Minibinder mutations at the ThsB interface

The target is the bacterial Thoeris protein ThsB, a TIR-like domain-containing protein.

Target sequence: MADKKTVFIAFAMEDERDRDLFVGQRLNSRTPYEYTDMSVKEPYETQWKERVLARVRRSHGVIALISPSTVQAEGQLWEIECAVEEGKPLLGIFIKEQRIKPAVMGSAPCVAWTWKAVEDFIDGL

Starting binder sequence: MKPLVFNAQNGLEFVLQNGTEEERRQALAAYEAVEASVNDPKAFEAAYDRVYRLFKRVIRRLQ

Computed backbone of the complex, before any changes:
Amino acid sequence: MADKKTVFIAFAMEDERDRDLFVGQRLNSRTPYEYTDMSVKEPYETQWKERVLARVRRSHGVIALISPSTVQAEGQLWEIECAVEEGKPLLGIFIKEQRIKPAVMGSAPCVAWTWKAVEDFIDGL
Amino acid sequence: MKPLVFNAQNGLEFVLQNGTEEERRQALAAYEAVEASVNDPKAFEAAYDRVYRLFKRVIRRLQ
Repeated sequence: MADKKTVFIAFAMEDERDRDLFVGQRLNSRTPYEYTDMSVKEPYETQWKERVLARVRRSHGVIALISPSTVQAEGQLWEIECAVEEGKPLLGIFIKEQRIKPAVMGSAPCVAWTWKAVEDFIDGL
Repeated sequence: MKPLVFNAQNGLEFVLQNGTEEERRQALAAYEAVEASVNDPKAFEAAYDRVYRLFKRVIRRLQ
């Protein structure tokens, strides 16, 4: 009965291991959802922003994995900006000890990472 | 450091459910090292990476 939900994961490339382990939560979970590709791996700069926007538009929501790397992560900041500008449900998850919400997130919540926080977000999509 | 310990726990749980007996033992040992090193950044990084590599080994095999 549950429909699949597409969740865009916005993360800084420096945090790829953390992102991979975060996705492992889906593999341990009973909540059915799919992650969408969030990273532009190809070199053409103007095309990468358009690709990101298109993928965010097709997603049901966005989870941003926030770390000290986020402040300098142009790709991640653009991904978050897309979510805000497109009005997508957006949740920030602090994956390190810092607790500074990026200004680009606007009013979107940023919380400590828990299994429940992620499930509640996805269930509300 | 607490959020990364939780991430490492996710990796451990995946390996416990899907790994060989040896992989489960290795993942548990690596995770215990993560917990033991929360105040030692270099040791934490090494232990965290060991959990990650076991996780990647197991998930790659299941693809």

All structures and outcomes are computed rather than measured, with each effect judged by comparing predicted interfaces.

1. What happens when the binder's tyrosine 48 goes to glutamate, tyrosine 52 to aspartate and phenylalanine 55 to leucine? Predicted affinity decreases sharply from the starting design, which remains the running best. The original third-helix rings cover target Leu21, and the tyrosines hydrogen-bond to target Asp18 and Asp20, respectively. The mutant cannot be placed reliably, but its new acids probably repel those aspartates.

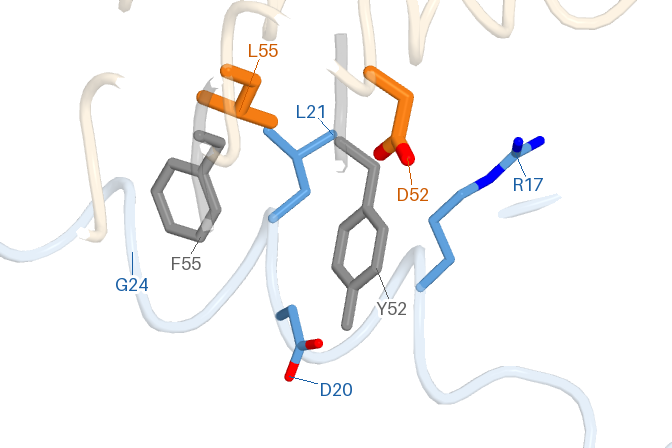
Tyrosine 52 to aspartate and phenylalanine 55 to leucine, with old side chains gray, new ones orange, and target Arg17, Asp20 and Leu21 blue. Each close-up shows one of several predicted models, with close polar atoms joined by dashes; a bond that most other predictions lack is treated as absent in the text.

2. How does changing phenylalanine 6 to methionine, asparagine 7 to isoleucine and tyrosine 48 to arginine fare? The mutant underperforms in silico. In the binder's first helix, Phe6 rests against target Trp113 and Trp115, while Asn7 hydrogen-bonds to the backbone of target Asp18. The new contacts are uncertain, though isoleucine's side chain cannot make that bond.

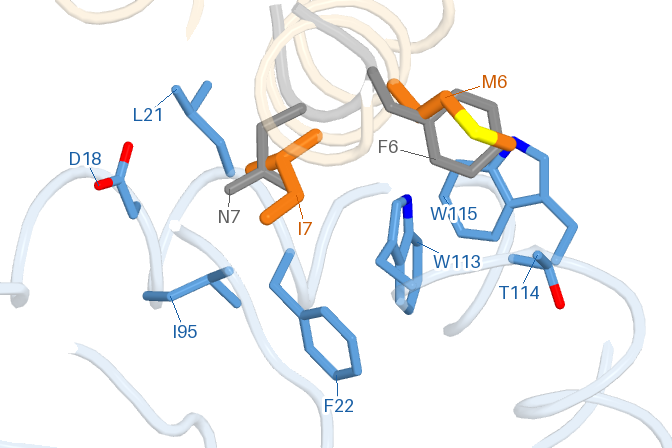
Asparagine 7 to isoleucine and phenylalanine 6 to methionine, with target Asp18, Leu21 and Trp113.

3. What about glutamate 13 to leucine, tyrosine 48 to proline and phenylalanine 55 to leucine? These are expected to hurt, and no dependable complex emerges. Binder Glu13 only grazes target Asn28, so the likelier trouble is proline, which removes a ring lying against target Arg17 and may distort the helix.

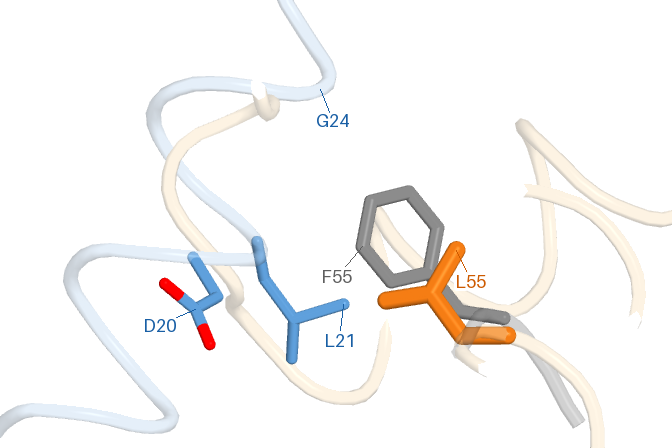
Phenylalanine 55 to leucine, with target Asp20, Leu21 and Gly24.

4. What follows from phenylalanine 6 to tryptophan, asparagine 7 to aspartate and glutamate 45 to glutamine? Predicted affinity decreases. The arrangement is unresolved, but aspartate would bring charge beside the target's hydrophobic Leu21 and Trp113, and glutamine gives up a salt bridge to target Arg17.

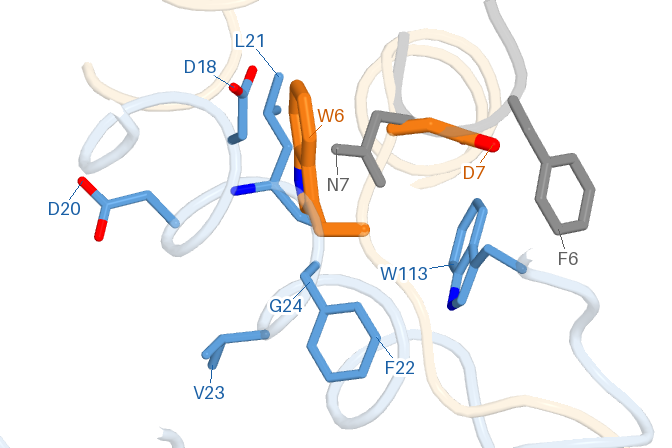
Phenylalanine 6 to tryptophan and asparagine 7 to aspartate, with target Asp18, Leu21 and Trp113.

5. How do proline 3 to alanine, phenylalanine 6 to tyrosine and glutamate 45 to glutamine compare? Predicted affinity is essentially unchanged, and the running best stays. Alanine keeps proline's contacts with target Ile95 and Lys96, and tyrosine keeps the tryptophan contacts. Position 45 lets go of target Arg17, perhaps offset by new hydrogen bonds from binder Ala3's backbone to target Glu97 and from binder Asn7 to target Trp113.

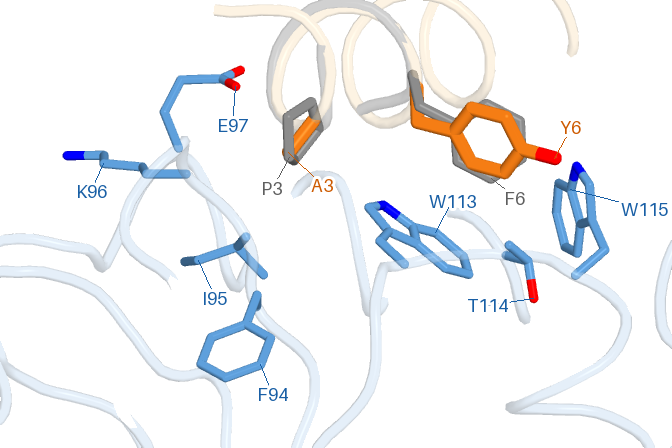
Proline 3 to alanine and phenylalanine 6 to tyrosine, with target Ile95, Lys96 and Trp113.

6. What comes of proline 3 to lysine, tyrosine 48 to lysine and aspartate 49 to tryptophan? They are predicted to weaken binding greatly, leaving no trustworthy pose. Binder Asp49's salt bridge to target Arg17 is removed, and the lysines could face like charges at target Lys96 and Arg17.

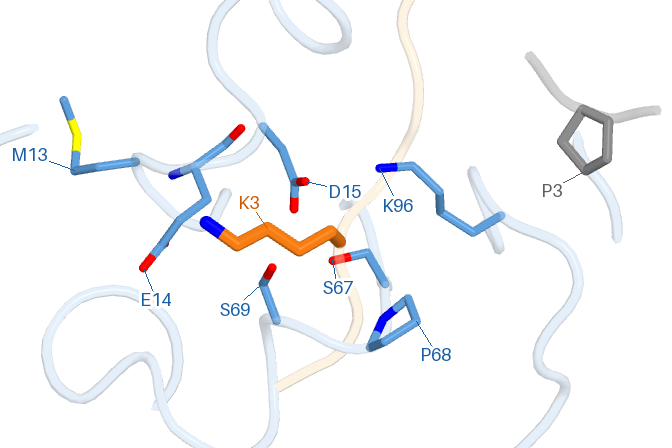
Proline 3 to lysine, with target Glu14, Asp15 and Lys96.

7. Where do asparagine 7 to aspartate, glutamate 45 to glutamine and lysine 56 to arginine lead? This mutant underperforms badly in silico. Arginine could in principle preserve binder Lys56's salt bridge to target Asp20, so suspicion falls on the new acid near target Asp18, though no reliable structure confirms this.

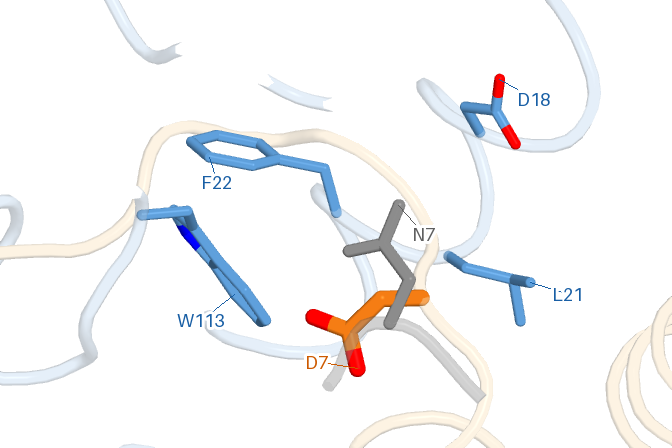
Asparagine 7 to aspartate, with target Asp18, Leu21, Phe22 and Trp113.

8. What if lysine 2 goes to threonine, proline 3 to threonine and glutamate 45 to valine? The combination is expected to hurt. Binder Lys2 hardly reaches target Glu97, and positions 3 and 45 tolerate other replacements in mutant 5. With the new geometry uncertain, the contacts do not explain the loss.

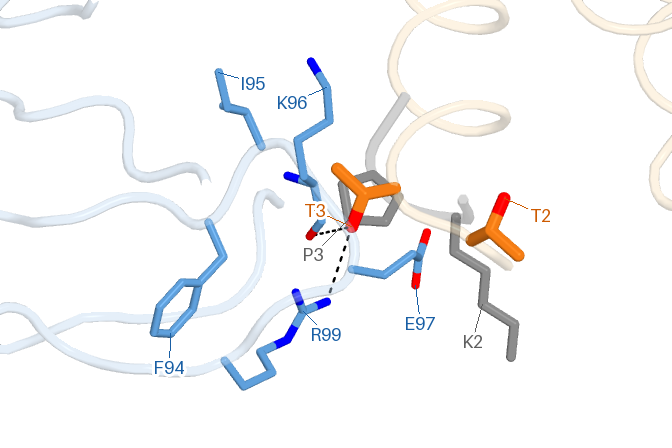
Proline 3 to threonine and lysine 2 to threonine, with target Ile95, Lys96 and Glu97.

9. How does the binder respond to glutamate 45 to leucine, tyrosine 52 to arginine and phenylalanine 55 to leucine? Predicted affinity decreases steeply, and its placement becomes doubtful. Although arginine might pair with target Asp20, losing aromatic cover over target Leu21 plausibly costs more.

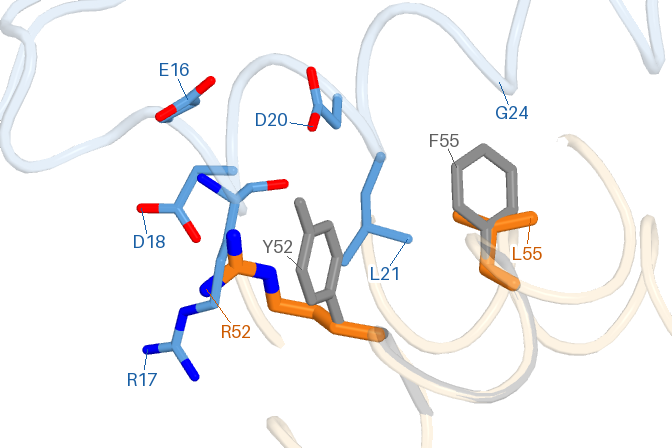
Tyrosine 52 to arginine and phenylalanine 55 to leucine, with target Arg17, Asp20 and Leu21.

10. What is the effect of proline 3 to methionine, phenylalanine 6 to tyrosine and tyrosine 48 to isoleucine? Binding is predicted to weaken severely, with no settled pose. Tyrosine at position 6 is tolerated in mutant 5, which points toward the other mutations. Isoleucine, for one, cannot replace binder Tyr48's hydrogen bond to target Asp18.

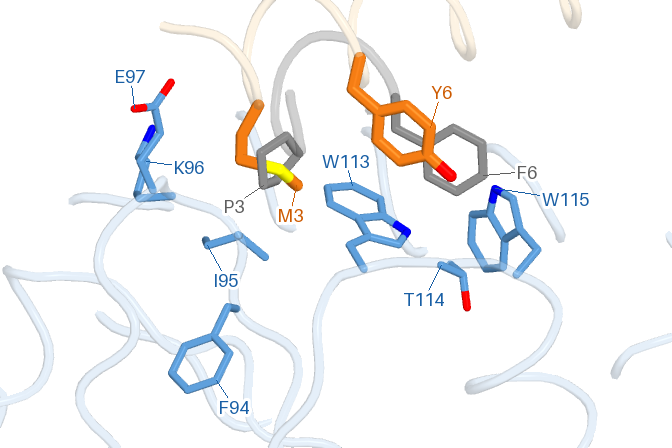
Proline 3 to methionine and phenylalanine 6 to tyrosine, with target Ile95, Lys96 and Trp113.

11. And phenylalanine 14 to serine, glutamate 45 to tyrosine and lysine 56 to asparagine? In silico, the mutant underperforms. Its contacts cannot be read with confidence, but serine probably forfeits binder Phe14's hydrophobic contact with target Leu27, while the other replacements remove the charges paired with target Arg17 and Asp20.

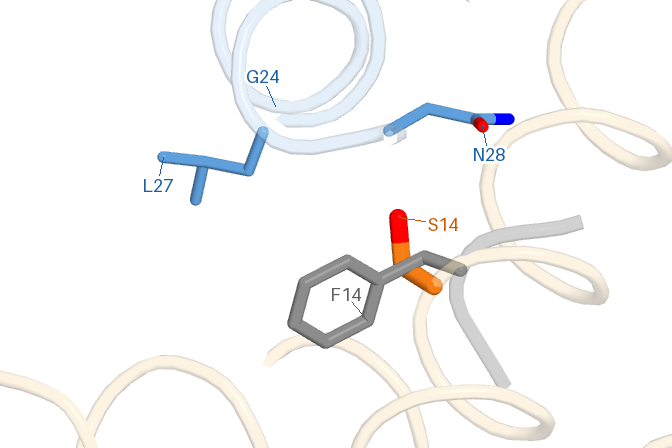
Phenylalanine 14 to serine, with target Gly24, Leu27 and Asn28.

12. What results from proline 3 to glutamate, asparagine 7 to phenylalanine and tyrosine 52 to histidine? Predicted affinity increases greatly, and all three mutations enter the running best. Binder Phe7 trades asparagine's hydrogen bond for broader packing, reaching target Phe22 and Ile95 as well as Asp18, Leu21 and Trp113. Binder Glu3 lies against target Ile95 and Trp113 and hydrogen-bonds to the backbone of target Lys96. Histidine preserves tyrosine's packing and its bond to target Asp20, while binder Asn10 gains a bond to target Leu21's backbone. Filling the hydrophobic patch is a plausible cause, but no mutation is tested alone.

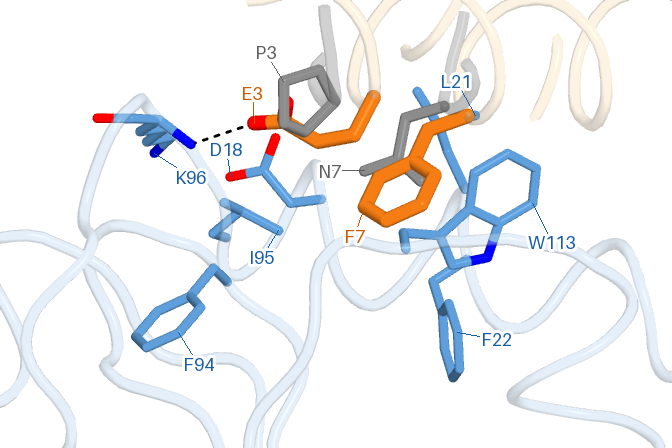
Asparagine 7 to phenylalanine and proline 3 to glutamate, with target Leu21, Phe22, Ile95, Lys96 and Trp113.

13. How do phenylalanine 6 to leucine, phenylalanine 14 to tyrosine and tyrosine 48 to phenylalanine affect this running best? They are expected to hurt considerably. The original phenylalanines touch target Trp113 and Leu27, respectively, and the mutant has no credible placement. Position 48 keeps its ring but loses its hydroxyl, suggesting that the bond to target Asp18 may matter.

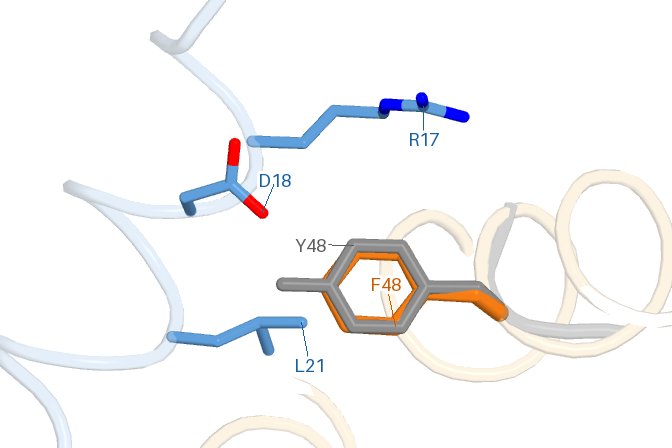
Tyrosine 48 to phenylalanine, with target Arg17, Asp18 and Leu21.

14. What about alanine 8 to glutamate, lysine 56 to histidine and isoleucine 59 to valine? The mutant underperforms by a wide margin in silico, its contacts undetermined. Glutamate adds charge where alanine skims target Leu21, mostly neutral histidine probably loses the salt bridge to target Asp20, and valine offers less reach toward target Leu27.

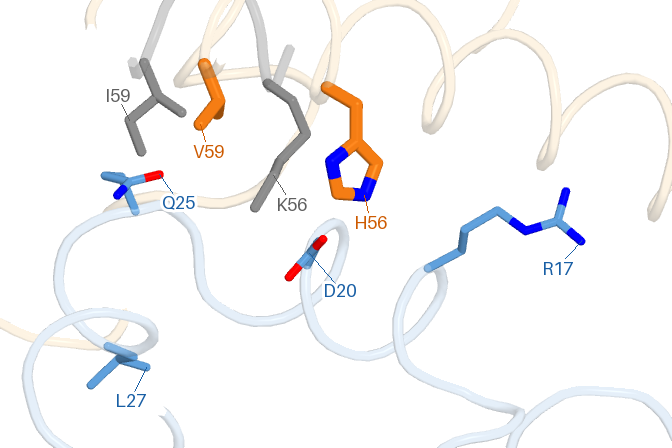
Isoleucine 59 to valine and lysine 56 to histidine, with target Asp20 and Leu27.

15. What happens with glutamate 3 to aspartate, aspartate 49 to glycine and histidine 52 to aspartate? Predicted affinity decreases sharply, without a convincing complex. The shorter acid at position 3 may miss target Lys96's backbone, glycine cannot pair with target Arg17, and an acid at position 52 would confront target Asp20.

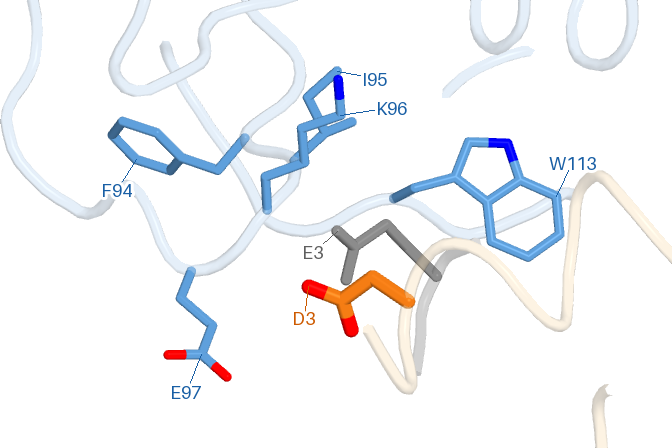
Glutamate 3 to aspartate, with target Ile95, Lys96 and Trp113.

16. How do phenylalanine 7 to leucine, tyrosine 48 to glutamate and isoleucine 59 to leucine fare? Together they are predicted to weaken binding substantially. The fit is unclear, but leucine at position 7 may underfill the patch around target Phe22, and glutamate again sets an acid near target Asp18.

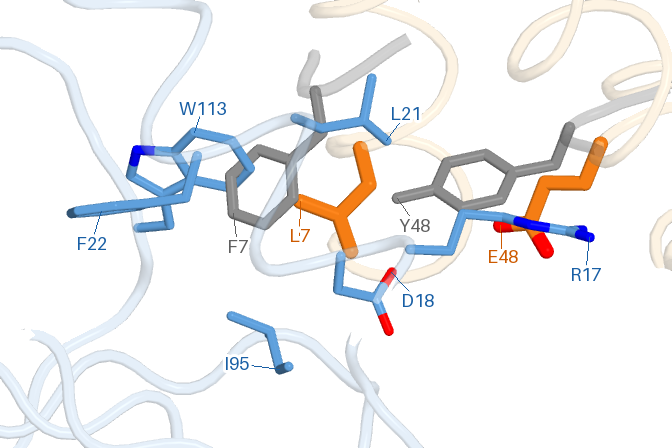
Phenylalanine 7 to leucine and tyrosine 48 to glutamate, with target Asp18, Leu21 and Phe22.

17. What follows from glutamine 17 to valine, asparagine 39 to aspartate and isoleucine 59 to arginine? This mutant outperforms the running best in silico and replaces it. Position 59 exchanges packing against target Leu27 for a salt bridge to target Asp20, which binder Lys56 relinquishes. Valine rests on target Gln25, whereas glutamine only brushes target Asn28, and binder loop position 39 makes no lasting contact either way. Binder Asn10 also gains hydrogen bonds to the backbone of target Val23, Gln25 and Arg26, so the benefit may be spread across the interface.

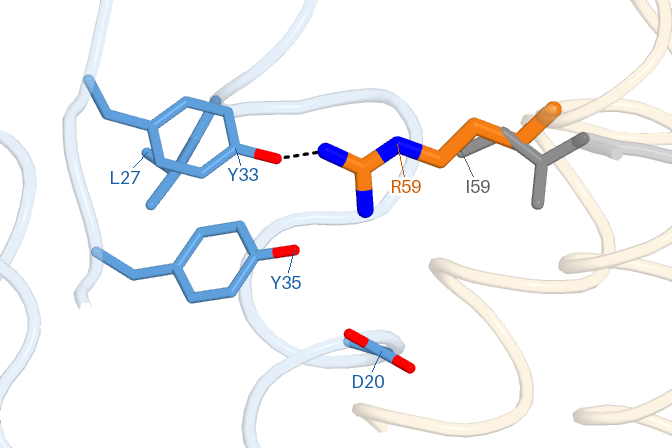
Isoleucine 59 to arginine, with target Asp20, Leu27 and Tyr35.

18. What comes of phenylalanine 7 to isoleucine, asparagine 10 to glutamine and histidine 52 to phenylalanine? They are expected to hurt greatly, and the pose becomes unreliable. Binder Asn10 bonds along the target backbone from Leu21 to Arg26, where glutamine may be too long. Isoleucine also removes the ring beside target Phe22, and phenylalanine cannot hydrogen-bond to target Asp20.

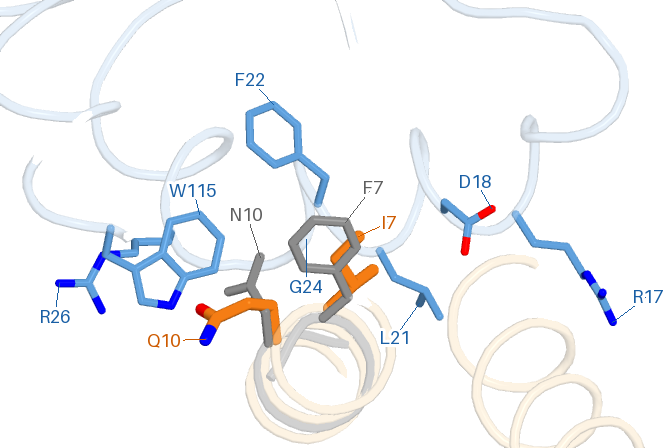
Asparagine 10 to glutamine and phenylalanine 7 to isoleucine, with target Leu21, Phe22 and Arg26.

The best design overall is mutant 17, which also carries the mutations of mutant 12. It far outperforms the starting design in silico, and its interface is predicted with confidence.

Final binder sequence: MKELVFFAQNGLEFVLVNGTEEERRQALAAYEAVEASVDDPKAFEAAYDRVHRLFKRVRRRLQ

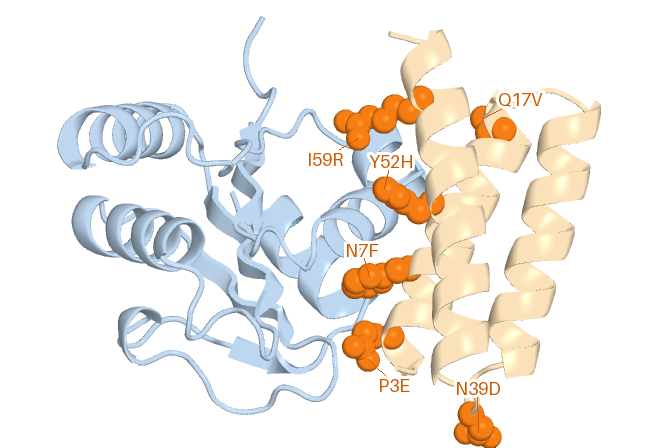
The final complex, with the target pale blue, the binder pale orange and side chains that differ from the start as orange spheres.

On the binder's first helix, the predictions favor Phe7 in the hydrophobic patch of target Leu21, Phe22, Ile95 and Trp113, and a compact amide, Asn10, against the target backbone. Binder Glu3 reaches the backbone of target Lys96, a ring at position 6 meets target Trp113, and binder Phe14 and Val17 cover target Gln25.

On the third helix, they favor rings that also hydrogen-bond, Tyr48 to target Asp18 and His52 to target Asp20, with binder Phe55 over target Leu21. Complementary charges flank these rings: binder Arg59 pairs with target Asp20, while binder Asp49 and the seemingly more dispensable Glu45 pair with target Arg17.

The predictions disfavor replacing binder Tyr48, putting acids at positions 7 or 52, and swapping interface rings for aliphatic side chains. Because every mutant combines several mutations, these preferences for individual positions remain inferences.